Side-chain substitutions in a nanobody against a fungal A/B barrel protein

The target was a stress-response A/B barrel domain-containing protein from Agaricomycetes.

Target sequence: MSTTSADPAISRFLGFKFKEGTTDEQKANAVKGLFKLYEDLARYVNQGPVGGKSLAQGPSRRFDYMFTVEFKNAAARDAFSASPEHEGGKTRLAPIVEDVLAYDYVKEEYGF

Starting nanobody, numbered sequentially along the chain: EVQLVESGGGLVQAGGSLRLSCVASGITLSNNELAWYRQPPGNERDWVATILNDELFYADSVKGRFTVSRDNAKNTLYLQMNSLEPEDTATYYCWDQDDKIWGQGTLVTVSS

Computed backbone of the complex, before any changes:
């Protein structure tokens, strides 16, 4: 039994795709809202969001903006996602967002 | 009927204390996250304090003055508010994350 095992921090990779016709101003406001959301819920967050506009080109471009985030642990990640602030953020983005990618993982150390 | 009911609000002079209670009925209060929010007159609902598992979090504006706690045997969440200031005037709501429900609110008025 280990007392050092725990509650590892959870990393998240976020991607956003905006609907056709979304203006640059709307996109900028959405990104600003994302940063505000993470500031408001900073109690659950170790780091981020860090990221920006996708550099992908051509028809394979899937997401317009991408960010990384680190939550304190799984409980904090779940609390963040279920918060009233987060639900409000989702409602404000729904009219202009076509798709959201969110993949969570625990950072692993590779000894090389 | 499933509900959260806040009580303990009222009129108090600056520097005074109040203890708010939030009693759950029809459900057991969440073990993951329980929180207090407040809505000052004419303003948005603001976060005040959270219990996430055994870890406690406080908004900067209330640190050192407010204490959140729970009593599982009484299915009750508490907020002890000391050194109250007029800026603490608001309707106080409890929030249960797992059940995603709000209480009805209890009004706290702090007079100068």
């Amino acid at each position: 039994m280990s007392t050092t095992s725990a509650d590892p921090a959870i990393s998240r990779f976020l991607g956003f795709k905006f609907k056709e016709g979304t203006t640059d101003e709307q996109k900028a406001n959405a990104v600003k809202g994302l940063f505000k959301l993470y500031e408001d819920l900073a109690r659950y967050v170790n780091q981020g969001p860090v990221g920006g506009k996708s550099l992908a080109q051509g028809p394979s471009r899937r997401f317009d903006y991408m960010f990384t985030v680190e939550f304190k642990n799984a409980a904090a990640r779940d609390a963040f996602s279920a918060s009233p602030e987060h639900e409000g953020g989702k409602t404000r983005l729904a009219p202009i967002v076509e798709d959201v990618l969110a993949y969570d993982y625990v950072k692993e150390e590779y000894g090389f | 009927e499933v509900q959260l009911v806040e009580s303990g609000g009222g009129l108090v002079q600056a520097g005074g204390s109040l203890r708010l209670s939030c009693v759950a009925s029809g459900i057991t209060l969440s073990n993951n996250e329980l929180a207090w929010y407040r809505q000052p007159p004419g303003n948005e609902r603001d976060w005040v304090a959270t219990i996430l598992n055994d870890e406690l979090f406080y908004a900067d504006s209330v640190k050192g003055r407010f204490t959140v706690s729970r009593d599982n045997a009484k299915n009750t969440l508490y907020l002890q508010m000391n050194s109250l200031e007029p800026e603490d005037t608001a309707t106080y709501y409890c929030w249960d994350q797992d059940d995603k429900i709000w209480g009805q609110g209890t009004l706290v008025t702090v007079s100068s």

All structures, and the effects of each sequence change, were inferred by computation rather than measured.

The first variant was S30R/L52A. In the binder, Ser30 of CDR1 made no steady target contact, while Leu52 of CDR2 packed against the target's Tyr44 and Ala79. With both substitutions, affinity was predicted to fall, and the starting design remained the running best. No reliable binding arrangement emerged. Shortening the leucine may have removed useful contact, but the effect of the new arginine could not be separated from this.

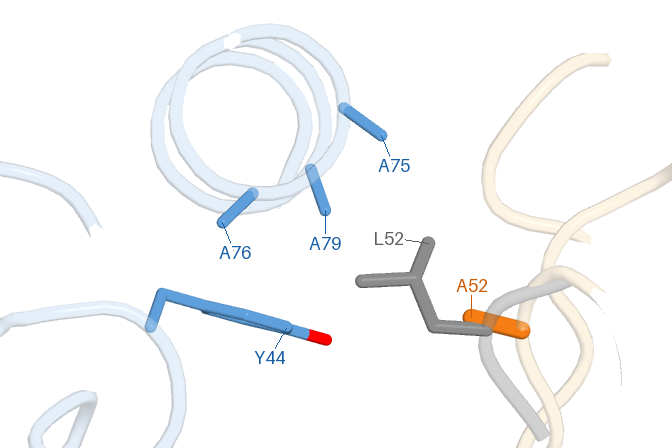
L52A overlaid on the earlier pose near target Tyr44 and Ala79, with the old side chain gray, the new one orange and target residues blue. Each close-up shows one of several predicted models, with close polar atoms joined by dashes; the text follows the consensus of the predictions, so the two can differ.

W95S replaced a CDR3 tryptophan that rested against target Pro84. The computed result pointed to a loss in affinity, and the variant could not be placed with confidence. An aromatic ring offers a broad nonpolar face to a proline, which the small, polar serine probably could not replace.

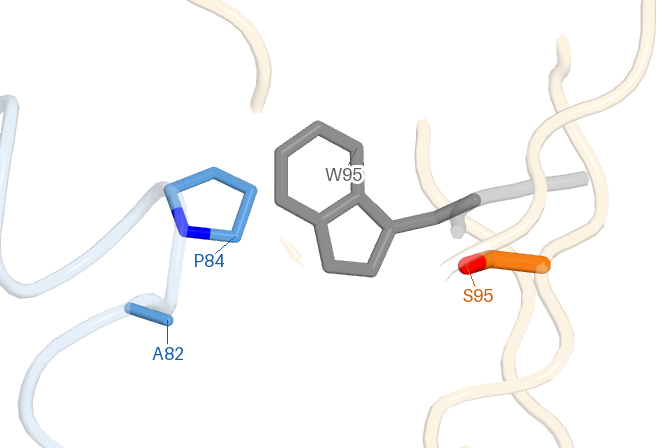
W95S beside target Ala82 and Pro84.

L52V changed only the leucine touching target Tyr44 and Ala79. Versus the running best, this variant was predicted to be the weaker binder, and its position was uncertain. Valine is hydrophobic too, but it branches closer to the backbone, so shape may have mattered here more than nonpolar character.

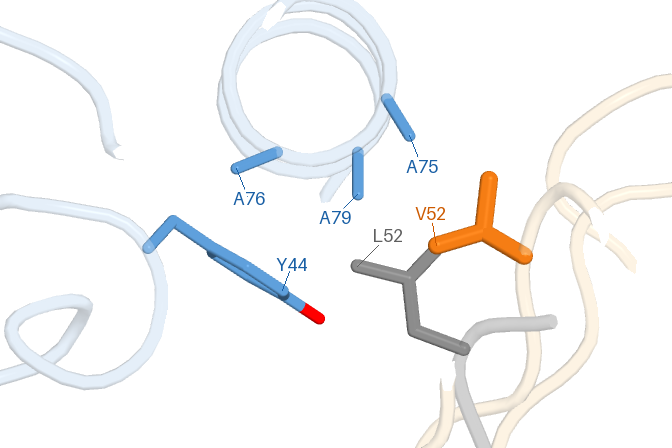
L52V near target Tyr44, Ala75, Ala76 and Ala79.

L52F/N53D altered the same leucine and its CDR2 neighbor Asn53, which only grazed target Ala75. Should the binder carry this pair, the prediction ran, its affinity would fall. No convincing complex was found. A rigid ring might have crowded the site, or the new negative charge might have been unwelcome near target Asp78.

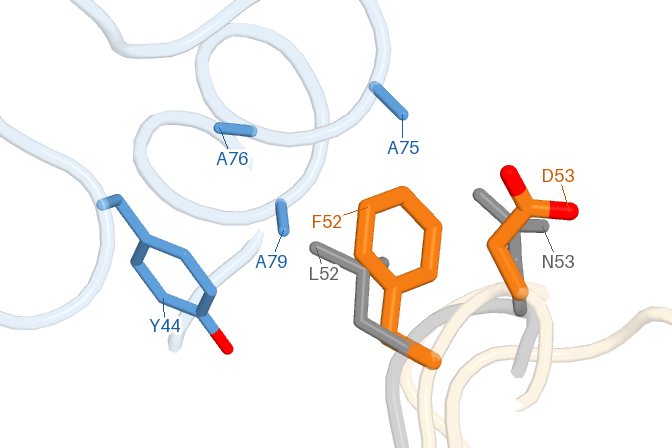
L52F/N53D overlaid on the earlier pose near target Tyr44, Ala75 and Ala79.

E33D/L52T changed two binder residues that met target Tyr44: Glu33 of CDR1 through a hydrogen bond, and Leu52 through packing. The prediction read as a loss in affinity, with no dependable pose. Aspartate has less reach than glutamate, and threonine is branched like valine but more polar. Either change could have been responsible.

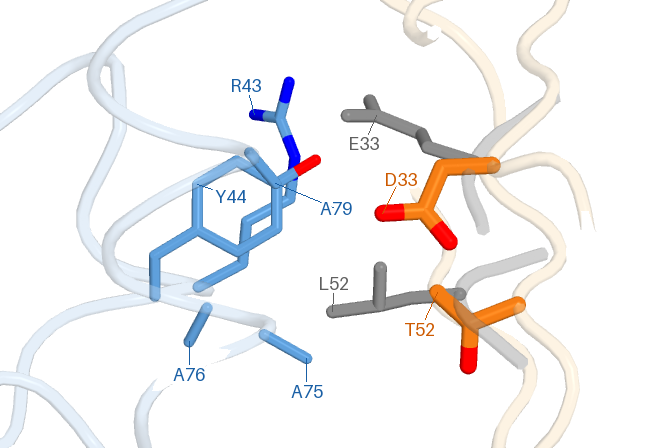
E33D/L52T overlaid on the earlier pose near target Arg43, Tyr44 and Ala79.

Q97R replaced a CDR3 glutamine lying against target Ala79 and Ala82. Compared with the running best, the variant was expected to bind more weakly. Its placement was unresolved. Two alanines offer nothing to compensate a charge, so the long, cationic arginine was plausibly a poor match.

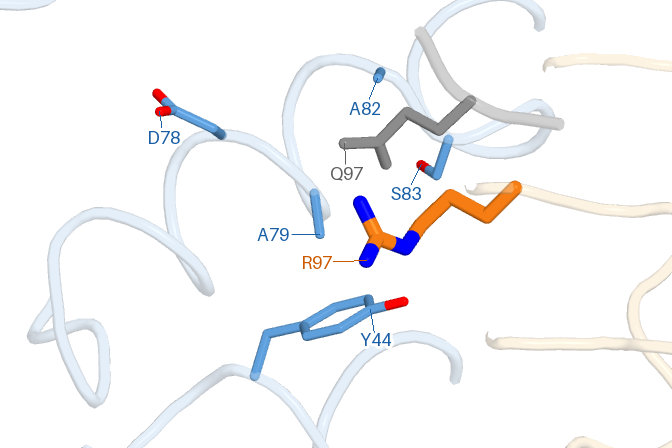
Q97R near target Asp78, Ala79 and Ala82.

D98K reversed the charge of a CDR3 residue with no steady target contact. With this substitution, affinity was predicted to rise, and the variant became the running best. Lys98 made no lasting contact either, but the binder's Lys100 now packed against target Ala82. The benefit may have been indirect, arising from the loop's conformation or its overall charge.

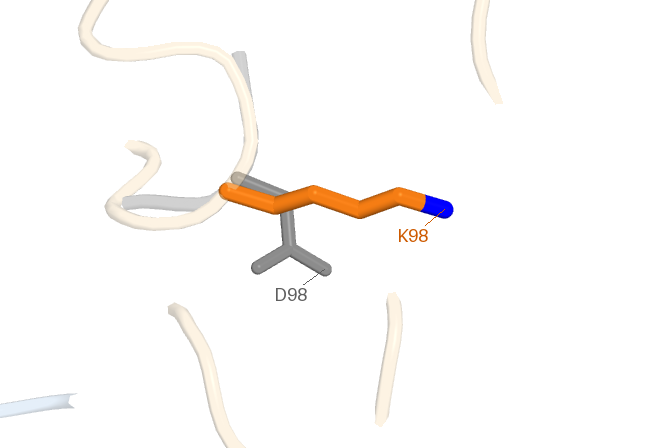
D98K, with no target residue close enough to be drawn.

E33I was made on this new background, in which the binder's Glu33 had no steady partner. The computed verdict was a loss in affinity. Ile33 packed against target Asp78, Ala79 and Ala82, but the binder shifted. Its Thr50 gained a hydrogen bond to target Tyr44, and its Glu55 bonded to target Asn73 while approaching the like-charged Asp7. Meanwhile, binder Leu52, Phe57 and Gln97 lost their packing on target Tyr44, Arg43 and Ala79, respectively. In this background, the new contacts apparently did not repay those losses.

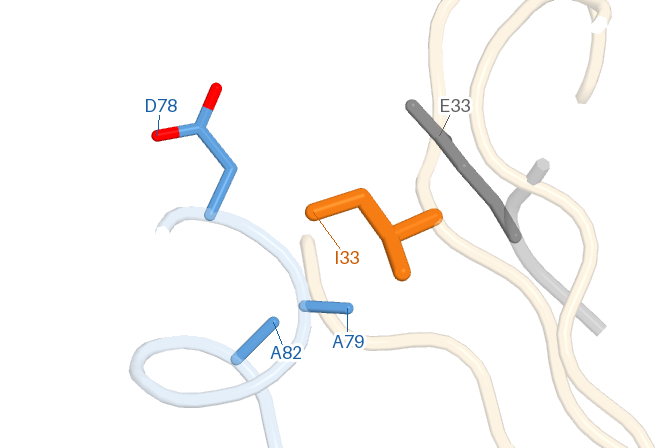
E33I beside target Asp78, Ala79 and Ala82.

Q97K returned to the glutamine on target Ala79 and Ala82. Versus the running best, this variant was predicted to be a much weaker binder, and no credible complex was obtained. Together with Q97R, it suggested that a long, positive side chain did not suit this alanine patch.

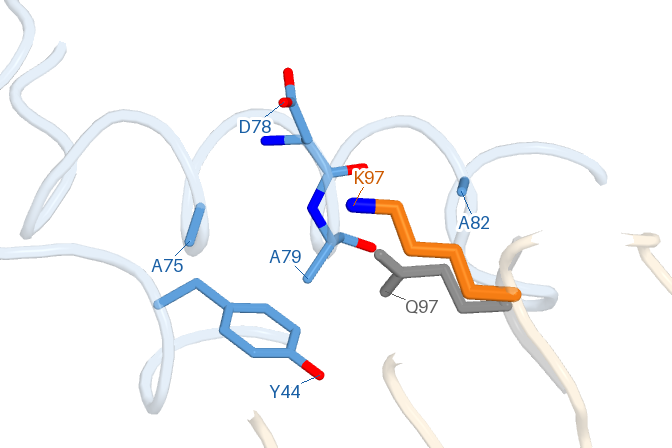
Q97K overlaid on the earlier pose near target Asp78, Ala79 and Ala82.

T50P replaced a CDR2 threonine in slight contact with target Arg43 and Tyr44. With proline there, affinity was expected to fall steeply. The binder had no well-defined position. Proline restricts the backbone and lacks an amide hydrogen, so it may have distorted the strand leading into the loop.

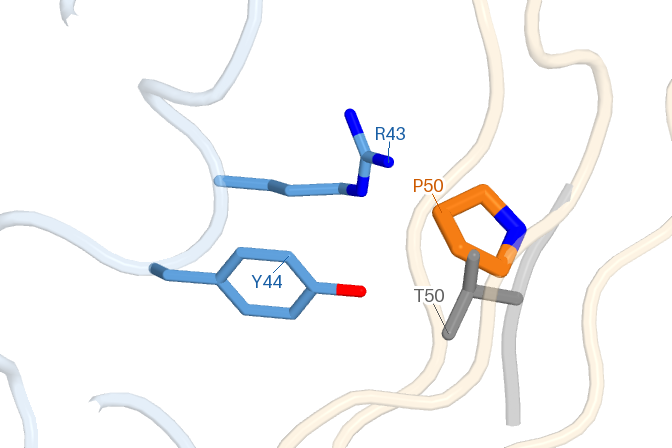
T50P overlaid on the earlier pose near target Arg43 and Tyr44.

F57I exchanged the CDR2 ring that packed against target Arg43 for an aliphatic group. The prediction showed no real difference in affinity, and the running best was kept. Ile57 only brushed the arginine, and binder Leu52 lost contact with target Ala79, but the framework residue Tyr37 regained a hydrogen bond to target Arg43 seen in the starting design. These changes may have offset one another.

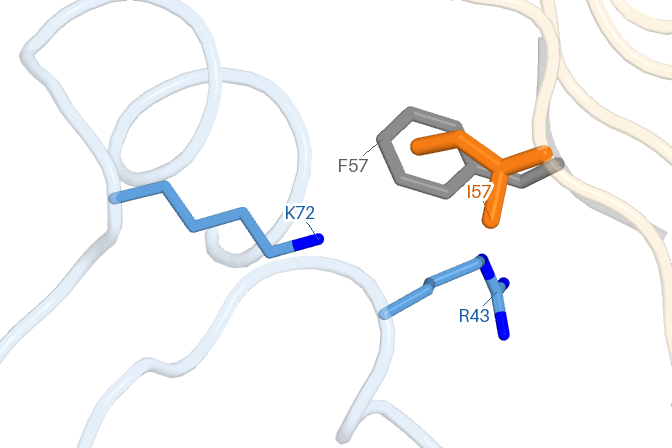
F57I near target Arg43 and Lys72.

L52I rearranged the branching of a leucine that, in the running best, touched target Tyr44, Ala75, Ala76 and Ala79. Against that design, the variant was predicted to be the weaker binder. The pose moved, leaving Ile52 on target Ala75, Asp78 and Ala79. Binder Thr50 gained a hydrogen bond to target Tyr44, but Phe57, Gln97 and Lys100 each lost a packing contact. The binder's Glu33 and Glu55 also came near target Asp78 and Asp7, respectively. As with valine, branching next to the backbone seemed a poor fit, and repulsion may have added to the cost.

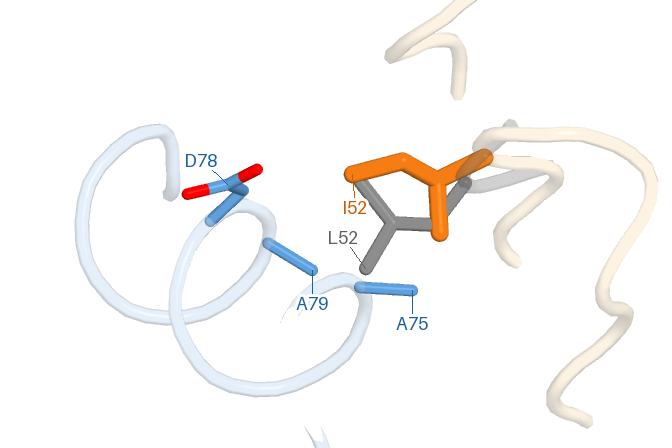
L52I near target Ala75, Asp78 and Ala79, with the old binder overlaid on the new pose.

N53F enlarged the binder asparagine that grazed target Ala75. Should the binder carry this ring, its affinity was predicted to drop sharply. No trustworthy pose was found. Light contact did not necessarily mean spare room, and the loop may have needed a compact, polar residue here.

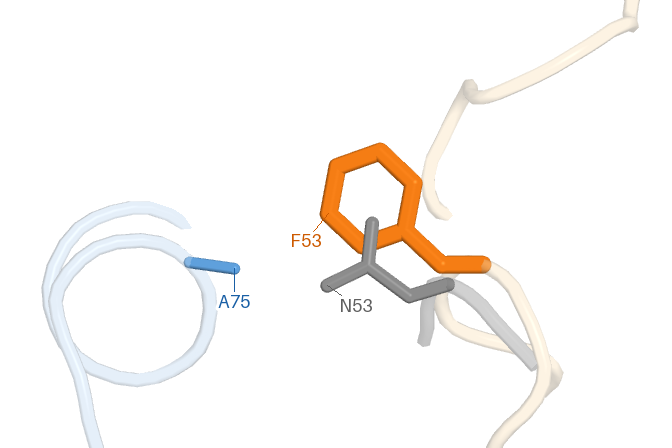
N53F overlaid on the earlier pose near target Ala75.

F57Y added a hydroxyl to the ring against target Arg43. The computed reading was essentially unchanged affinity, so the substitution was not carried forward. Tyr57 packed on the same arginine, and the hydroxyl apparently contributed little.

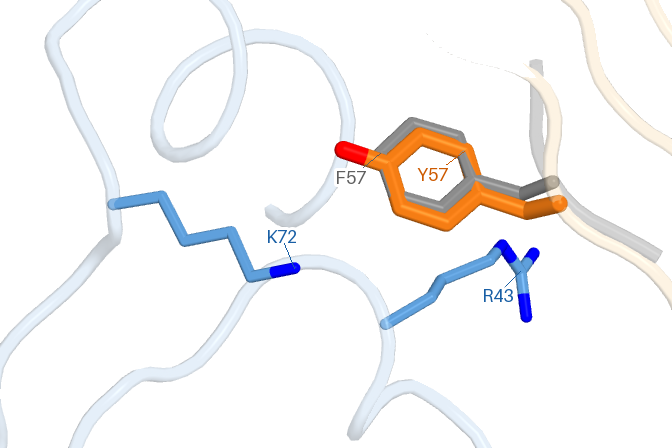
F57Y near target Arg43 and Lys72.

F57D put an acid in place of that same phenylalanine beside target Arg43. Relative to the running best, the variant was expected to bind far more weakly. A salt bridge might have seemed possible, but no reliable complex formed in the model. Since isoleucine and tyrosine were tolerated, the position probably needed nonpolar bulk more than a complementary charge.

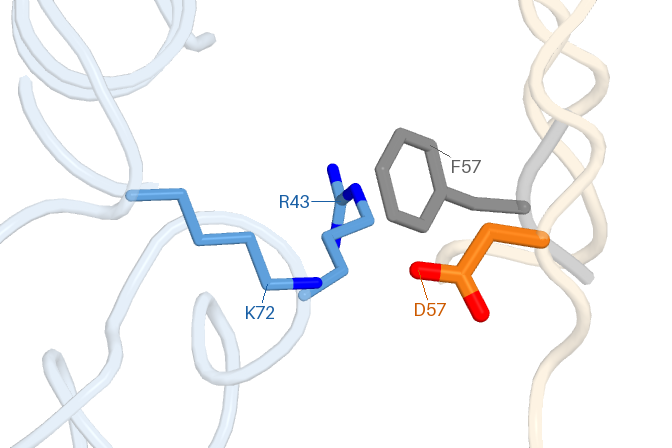
F57D near target Arg43 and Lys72.

T50I/L52F enlarged two CDR2 residues: Thr50, at the edge of target Arg43 and Tyr44, and Leu52, against target Tyr44, Ala75, Ala76 and Ala79. With both, affinity was predicted to fall substantially, and the pose was indeterminate. Crowding was a plausible cause, although neither substitution had been tested alone.

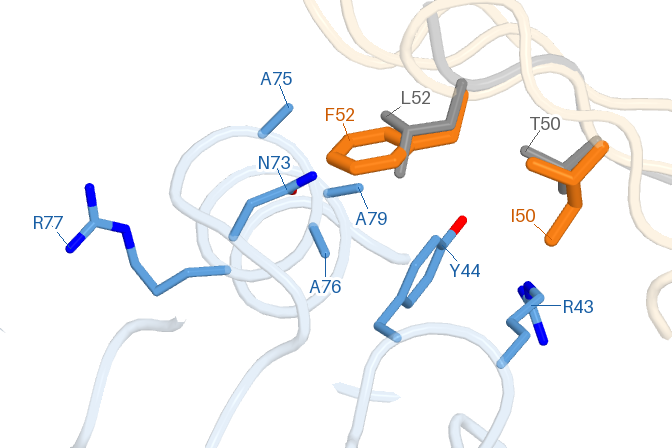
T50I/L52F overlaid on the earlier pose near target Arg43, Tyr44, Ala75 and Ala79.

N32P replaced a CDR1 asparagine with no steady target contact. The prediction indicated a gain in affinity, and the variant, which retained D98K, became the running best. Pro32 had no steady contact either, so contacts did not explain the gain. The proline may have stiffened the loop in a useful conformation.

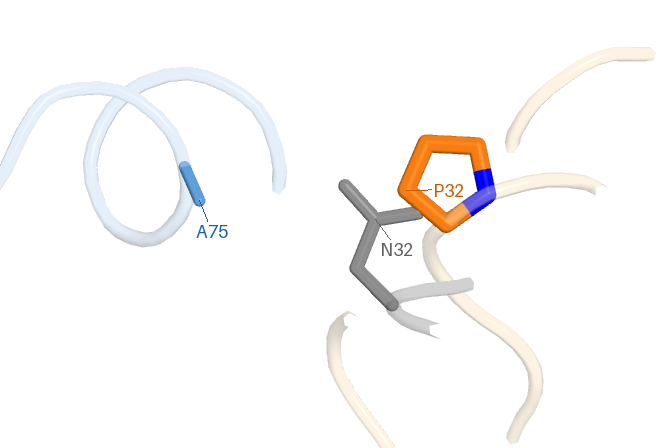
N32P near target Ala75.

L52A/Q97S shortened two binder side chains. Leu52 then packed against target Tyr44, Ala75 and Ala79, and Gln97 against target Ala82. Versus the running best, this variant was predicted to be the stronger binder, and it was carried forward. The binder shifted, with Ala52 on target Ala79 and Ser97 on target Ala82. Binder Phe57 left target Arg43. Binder Glu33 gave up a hydrogen bond to target Tyr44, present in the preceding design, and packed against target Ala82 and the like-charged Asp78. Smaller side chains may have let the binder settle differently on the helix, though neither could be credited alone. L52A had fared poorly alongside S30R in the starting design, so its context evidently mattered.

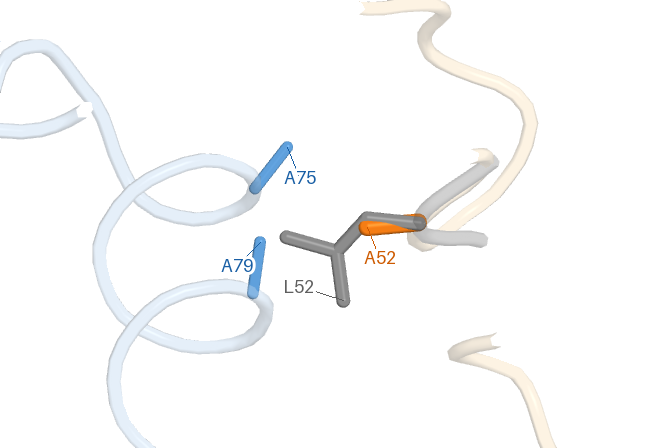
L52A near target Ala75 and Ala79, with the old binder overlaid on the new pose.

E33V replaced the glutamate now pressed against target Asp78 and Ala82. With valine there, affinity was predicted to rise, and the variant became the running best. Val33 packed against target Asp78, Ala79 and Ala82, probably relieving charge repulsion while covering the alanines. Isoleucine had reached the same three residues without benefit. The difference could have reflected valine's smaller size or the intervening substitutions, which had already moved the binder.

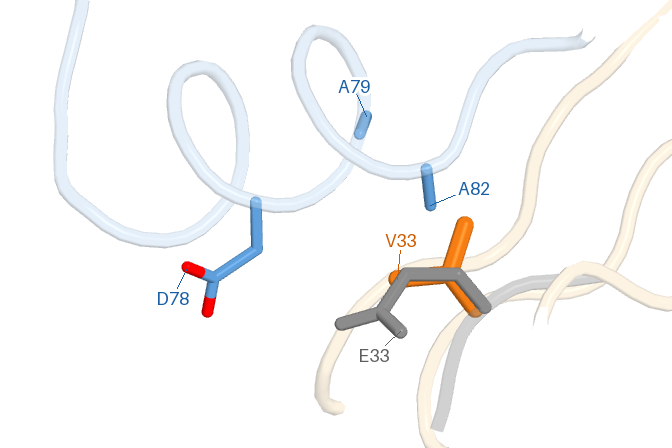
E33V beside target Asp78, Ala79 and Ala82.

The best design overall carried N32P/E33V/L52A/Q97S/D98K. It was predicted to bind far better than the starting nanobody, and its interface was modelled with confidence.

Final sequence: EVQLVESGGGLVQAGGSLRLSCVASGITLSNPVLAWYRQPPGNERDWVATIANDELFYADSVKGRFTVSRDNAKNTLYLQMNSLEPEDTATYYCWDSKDKIWGQGTLVTVSS

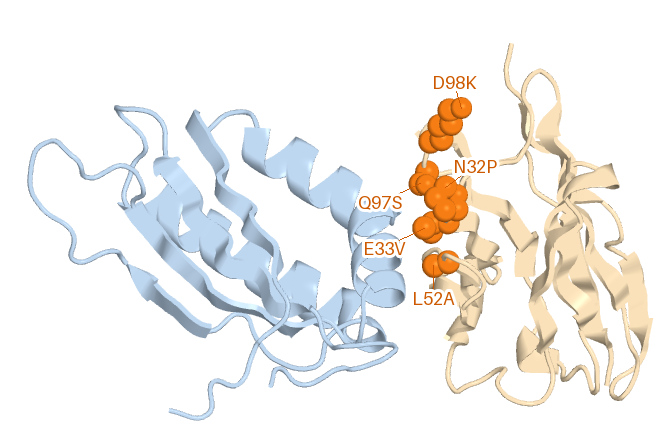
The final complex, with the target pale blue, the binder pale orange and side chains that differ from the start as orange spheres.

The predictions favored small binder side chains against the target's alanine-rich helix: Val33 on Asp78, Ala79 and Ala82, Ala52 on Ala75, and Ser97 on Ala82. Aromatic residues surrounded them. Binder Tyr37, Trp95 and Trp102 packed on target Pro84, with Trp95 also hydrogen bonding to the backbone of target Ala82. Binder Trp47 lay against target Arg43, and Phe57 finished on target Tyr44, Ala75 and Ala76. Of these aromatics, only Trp95 and Phe57 were varied, and both positions appeared to need a sizeable, largely nonpolar side chain.

Polar binder residues completed the modelled interface. Tyr37 hydrogen bonded to target Arg43 and Glu85, Thr50 to target Tyr44, Asn53 to target Asp78, and Glu55 to target Asn73. Binder Lys100 formed a salt bridge with target Glu87. Like charges remained close in two places, binder Glu55 near target Asp7 and binder Lys100 near target Lys90. Pro32 and Lys98 were favored without steady contacts of their own.

The predictions disfavored long, positive side chains at binder position 97, proline at 50, phenylalanine at 53, serine at 95 and aspartate at 57. They also disfavored valine or isoleucine at 52 in the backgrounds tested, and an acid at 33 once it faced target Asp78. Overall, they favored compact, uncharged residues on the target's alanines, with aromatic packing and matched polar groups around them.